# Fitting a nanobody to a cyanobacterial regulator

How can one binder cover small nonpolar side chains while also satisfying nearby arginines? Nonpolar surface rewards close packing, but a charge taken out of water needs a polar partner. Our site, on a putative transcriptional regulator from Cyanophyceae, poses both problems.

Target sequence: MKKMYCRLAVLMAEKDPQLSQRQLAEDTKLGVTTINRLFRNDFSRVDTHTIETLCLYFRCEIGDLFVLRKVE

Starting nanobody: QVQLVESGGGLVQPGGSLRLSCAASGFTLDPYMVNWYRQVPGQGLEWVTSIDVDGEKWYADSVKGRFTVSRDNPKSTVSLQMNSLKPEDTGVYYCMAFNESDLDKNHWGQGTQVTVSS

Predicted starting complex, target first:
Amino acid sequence: MKKMYCRLAVLMAEKDPQLSQRQLAEDTKLGVTTINRLFRNDFSRVDTHTIETLCLYFRCEIGDLFVLRKVE
Amino acid sequence: QVQLVESGGGLVQPGGSLRLSCAASGFTLDPYMVNWYRQVPGQGLEWVTSIDVDGEKWYADSVKGRFTVSRDNPKSTVSLQMNSLKPEDTGVYYCMAFNESDLDKNHWGQGTQVTVSS
């Protein structure tokens, strides 16, 4: 069975080792709670604005940010 | 006192192998993604690999197939096995653990030198 996985933590690590979740929230004007839940993969819904904003920030496609991962 | 400590660096000939270790003291690594970076003289930090809480792994293209990251949560360590080493792998290797509770700070080690030279 596959479930959605948000690669936000990987993108942060890969793109900018000095980037914190709070700084990302500030840079994107997204809520820190929104960022933290995506970071921890503790979410059930994501706004299109949030997806678009993060993809533009990391210069990536939606499929680079969210993937389906096999869970077992 | 919360610390990450890298070890296992050294001087090795091209084609050789090294195994780096990143050990946590004062906390456990279980809840954290752990990342390896390297700094080549005259350049910034380069991302090498990440391993998440569930053991999924990602590698930079430059090390894929040669490096393997793994974690041992009971021992609070993450290891980086480096095979088929090249001179361009030379640098100071750092581990970093994301801190899910402190949104401003992550945990960084002090680094270990890897030198690949004939």

All structures and binding effects here are computed predictions, not measurements. Numbering is sequential along each chain, not by an antibody scheme.

Initially, binder M33 in CDR1 and F98 in CDR3 together cover target A9, V10, A13 and F39. The binder's CDR2 acids face target R69, while its E100 and D104 pair with target R40 and R22, respectively. Each variant is made from the template, the best design so far, which only an improvement replaces.

## 1. M33I, D52K, N99T

In simulations of the complex, this variant is predicted to bind far less favorably than the template. No reliable pose emerges. Binder D52 normally hydrogen-bonds to target Y5 and pairs with target R69, so lysine plausibly introduces repulsion, although the other mutations may contribute.

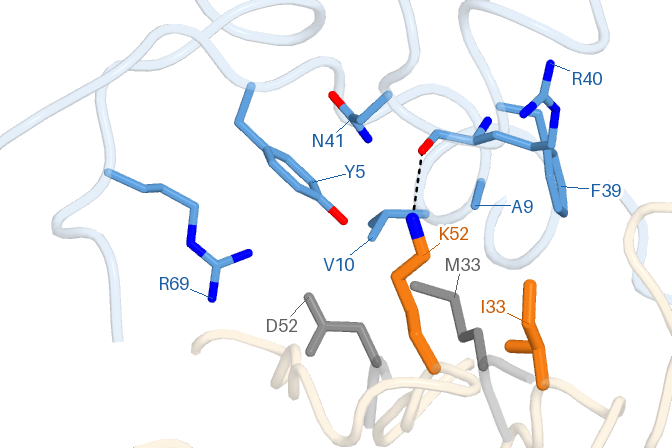
D52K and M33I near target Y5, V10 and R69, with old side chains gray, new ones orange and target residues blue. Each close-up shows one of several predicted models, with close polar atoms joined by dashes; the description keeps to bonds found in a majority of the models.

## 2. M33L, N35Q

The prediction for this pair is a large setback. In the template, M33 rests on target A9 and V10, and N35 on target A13; the variant finds no convincing placement. Both mutations conserve chemical character, suggesting a problem of shape.

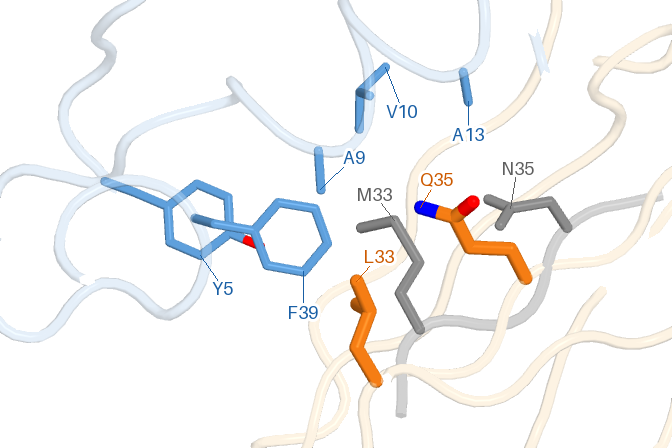
M33L and N35Q near target A9, V10 and A13.

## 3. E56Y, L103Q

With these mutations in place, modelled engagement is worse than the template's. Binder Y56 still touches target R69 but cannot form glutamate's salt bridge. Binder Q103 hydrogen-bonds to the target backbone at L19 and Q21 instead of Q21 and R22, and neighboring D104 loses target R22. Two lost ion pairs may outweigh the new contacts.

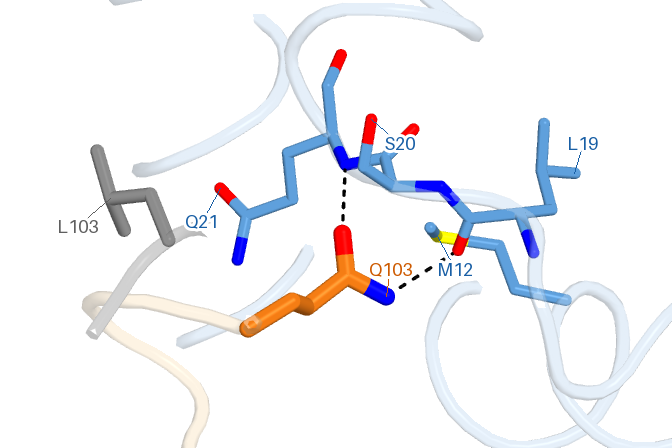
L103Q near target L19, S20 and Q21, with the old binder overlaid on the new pose.

## 4. D104S

For D104S, the computed verdict is strongly unfavorable. The complex has no dependable pose. Serine is short and uncharged, so this lone mutation suggests that the salt bridge to target R22 anchors the loop.

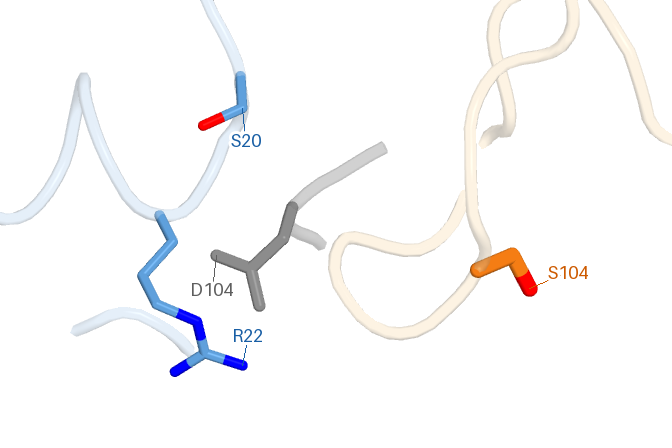
D104S near target S20 and R22, overlaid on the template's pose.

## 5. N35D, F98K, D104T

This variant is predicted to bind far less favorably than the template. Its placement is unresolved. Threonine removes the charge facing target R22, while lysine and aspartate put charges where the template covers nonpolar target A9, A13 and F39. Any of these could be costly.

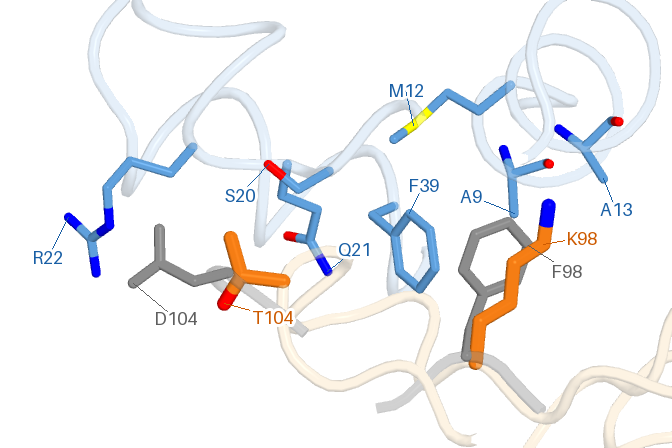
F98K and D104T near target A13, R22 and F39, overlaid on the template's pose.

## 6. M96N, L103F

These mutations amount to a large predicted setback. Binder F103 lies against target V32 and N36, giving up leucine's backbone hydrogen bonds to target Q21 and R22, perhaps because the ring is too bulky. Binder position 96 also loses its glancing contact with target P17, and binder E56 its salt bridge.

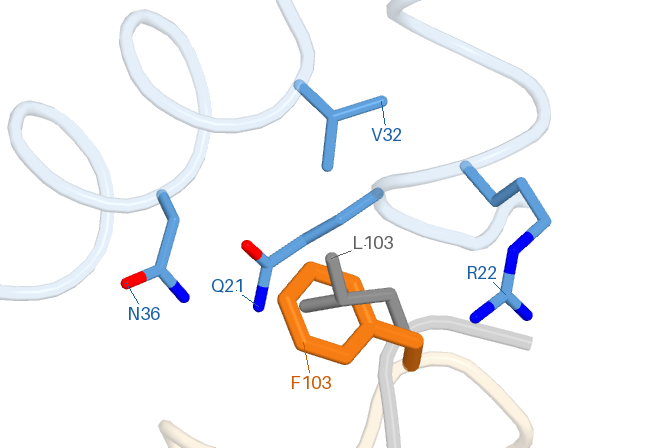
L103F near target Q21, R22, V32 and N36.

## 7. N106F

With N106F, the modelled variant engages the target less well than the template does. Asparagine only grazes target L19, whereas phenylalanine contacts target Q18 and S20. The ring may cover these polar groups without replacing their bonds to water.

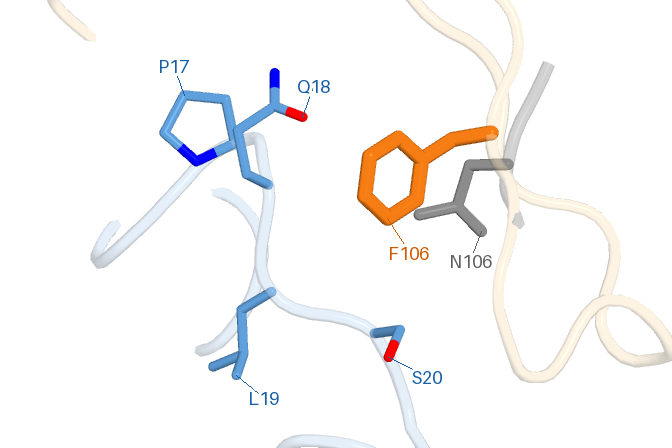
N106F beside target P17 through S20.

## 8. E56T, F98I, D104E

The predicted verdict on this trio is neutral, so the template stays. Binder E104 preserves the salt bridge to target R22, and binder I98 keeps target F39 while releasing A9 and A13. Target R69 loses its ion pairs with binder positions 52 and 56 but hydrogen-bonds to the new threonine. Either acid appears workable at binder position 104.

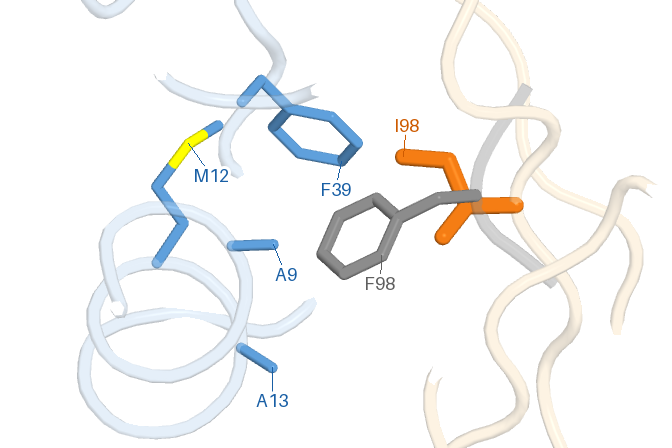
F98I near target A9, A13 and F39.

## 9. D104T, N106V

From the simulations, a variant with this pair is expected to bind far less favorably than the template. No trustworthy pose appears. Losing the acid opposite target R22 is a likely cause, as with D104S, though valine near target L19 may add to the damage.

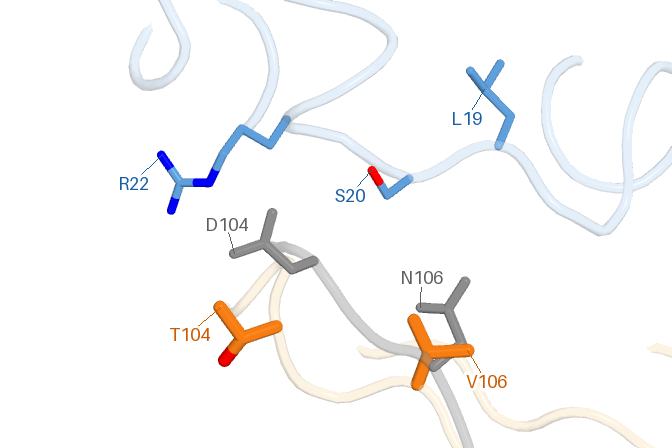
D104T and N106V near target L19 and R22, overlaid on the template's pose.

## 10. N106I

The computed result for N106I is a large setback. Isoleucine merely brushes target P17 and L19. Elsewhere, binder F98 loses target A13 and binder W47 gains target V10. These small shifts do not explain so large a drop.

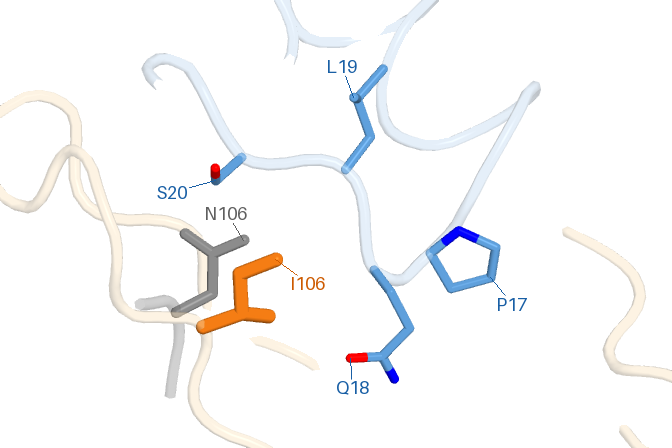
N106I beside target P17 through S20.

## 11. S50D, E100D, L103M

With these three in place, predicted engagement is far worse than the template's. No clear pose remains. Binder D50 adds charge near target A13, the shorter D100 may fail to reach target R40, and methionine may disturb backbone pairing with target Q21 and R22. Their effects cannot be separated.

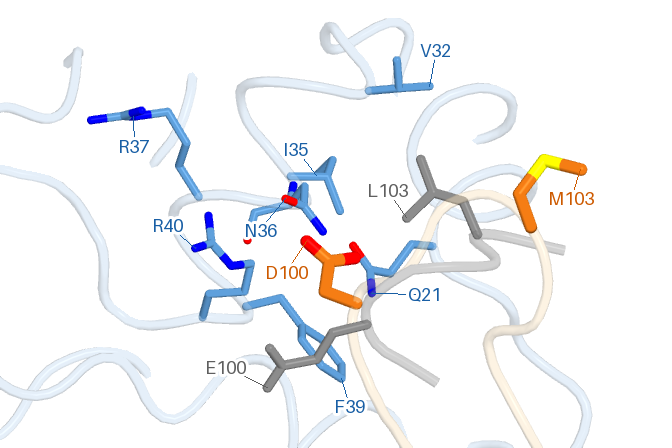
L103M and E100D near target Q21, F39 and R40, overlaid on the template's pose.

## 12. M33F, W58F, L103V

Here the modelled verdict is favorable, and all three mutations enter the template. Binder V103 keeps the backbone bonds to target Q21 and R22 and adds packing against target V32. Binder F33 covers target A9 and V10 as methionine does, while binder F58 keeps target V10 but loses Y5. Compact valine may fit its nonpolar neighbor well, but no single mutation can take the credit.

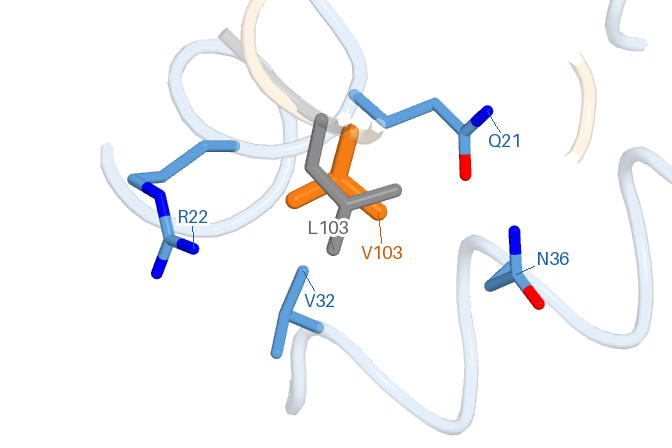
L103V near target Q21, R22, V32 and N36.

## 13. N106R

In simulations, the N106R variant is predicted to bind about as favorably as the template, which is retained. Where asparagine makes only faint contact, arginine hydrogen-bonds to the backbone of target P17, Q18 and L19. Binder F98 meanwhile loses target A9 and A13. That loss, or the cost of desolvating arginine, may offset the new bonds.

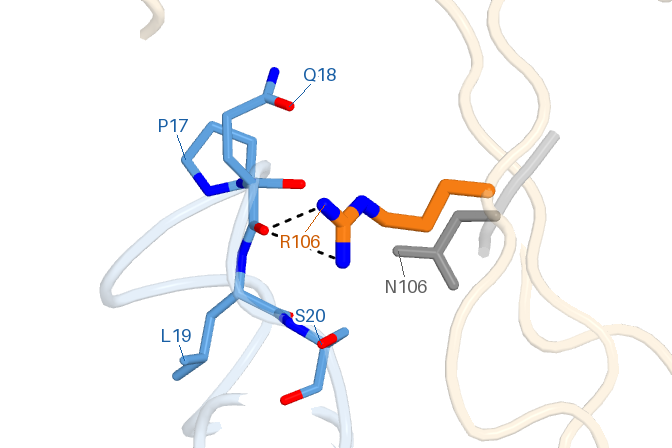
N106R beside target P17 through S20.

## 14. N35Y, E100K, V103Q

This combination is a large predicted setback. It has no settled pose. Binder E100 normally lies against target F39 and R40, where lysine could be repelled. Tyrosine may also crowd target A13, and glutamine replaces a nonpolar partner of target V32.

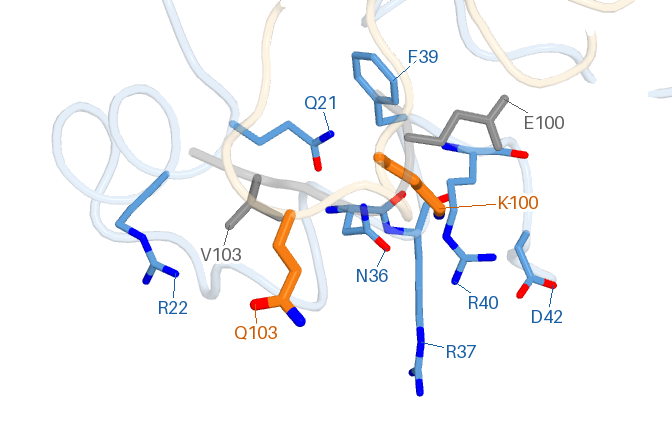
V103Q and E100K near target Q21, R22 and R40, overlaid on the template's pose.

## 15. S101Y, N106R

With this pair, computed engagement is better than the template's, and both are carried forward. Binder Y101 lies against target R40, whereas serine has no lasting contact. Binder R106 now hydrogen-bonds to the backbone of target Q18. Since N106R alone is neutral, tyrosine probably supplies the gain, at least alongside it. An aromatic face suits arginine's flat, charged end.

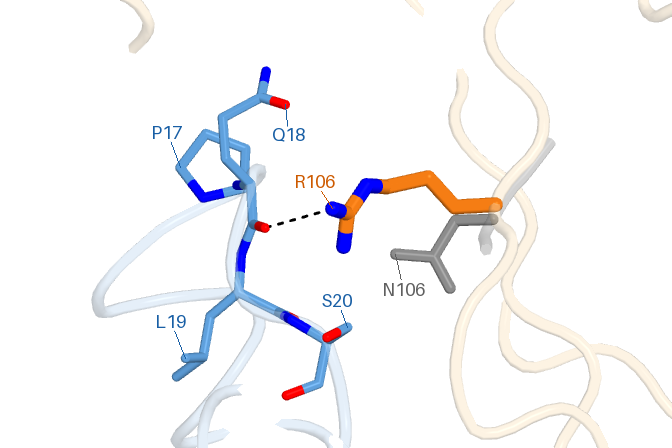
N106R near target P17, Q18, L19 and S20.

## 16. F33H, N35P, F98W

The predicted verdict on these mutations is strongly unfavorable. The binder adopts a different pose: its W98 leaves target F39 for V10, A13 and E14, its P35 meets target E14, and its H33 loses phenylalanine's firm packing. Added bulk, added polarity or proline's backbone constraint could each drive the shift.

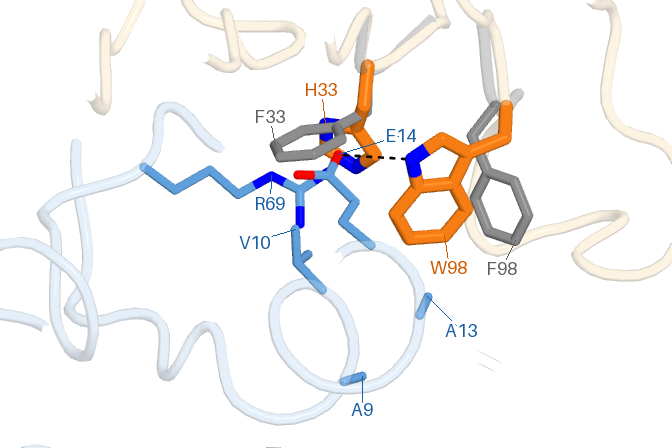
F98W and F33H near target V10, A13 and E14, with the old binder overlaid on the new pose.

## 17. F98V

The F98V variant is predicted to bind more favorably than the template and replaces it. Valine keeps the contact with target F39, although binder D54 loses its salt bridge to target R69 and binder R106 its hydrogen bond to target Q18. The contacts do not explain the gain; perhaps the smaller side chain fits with less strain.

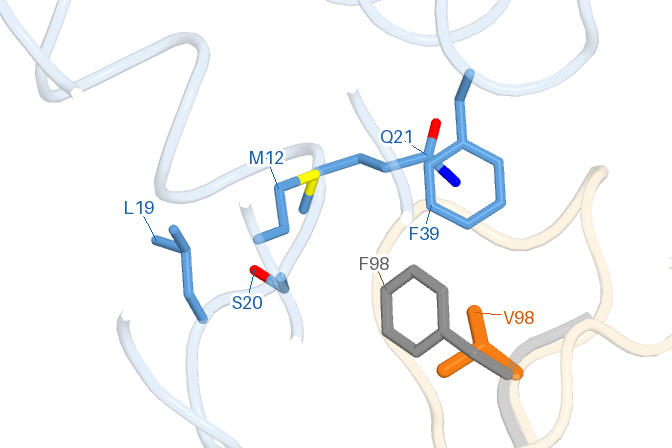
F98V near target M12, Q21 and F39.

## What this target wants

The best design is variant 17, carrying M33F, W58F, F98V, S101Y, L103V and N106R. It is predicted to bind far better than the start, with a confidently modelled interface.

Final sequence: QVQLVESGGGLVQPGGSLRLSCAASGFTLDPYFVNWYRQVPGQGLEWVTSIDVDGEKFYADSVKGRFTVSRDNPKSTVSLQMNSLKPEDTGVYYCMAVNEYDVDKRHWGQGTQVTVSS

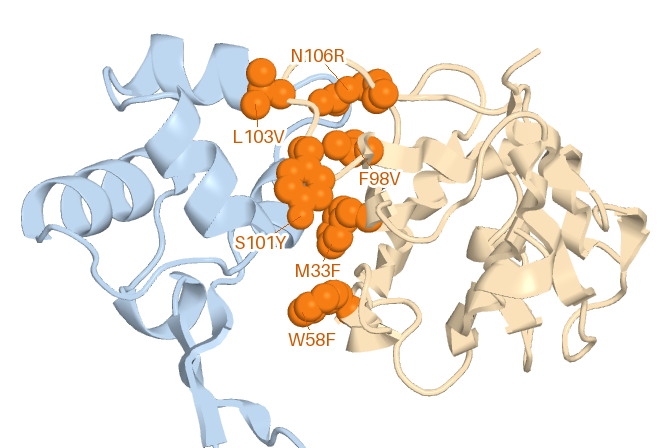
The final complex, with the target pale blue, the binder pale orange and side chains that differ from the start as orange spheres.

The predictions favor nonpolar cover for target A9, V10, A13, P17 and F39, supplied by binder F33, F58 and V98 and framework residues Y37, L45, W47 and W108. Valine suffices at binder position 98 and also fits at 103, where it preserves backbone pairing with target Q21.

Around this patch, they favor partners for the target's arginines. The clearest case is an acid at binder position 104 for target R22. Binder E100 and aromatic Y101 meet target R40, binder E56 pairs with target R69, and nearby binder D52 hydrogen-bonds to target Y5.

The predictions argue against removing the charge at binder position 104 or placing hydrophobic residues at 106, where asparagine or arginine serves. Lysine at binder position 52, 98 or 100 and replacements of binder N35 also look risky, though that evidence comes only from combined mutations.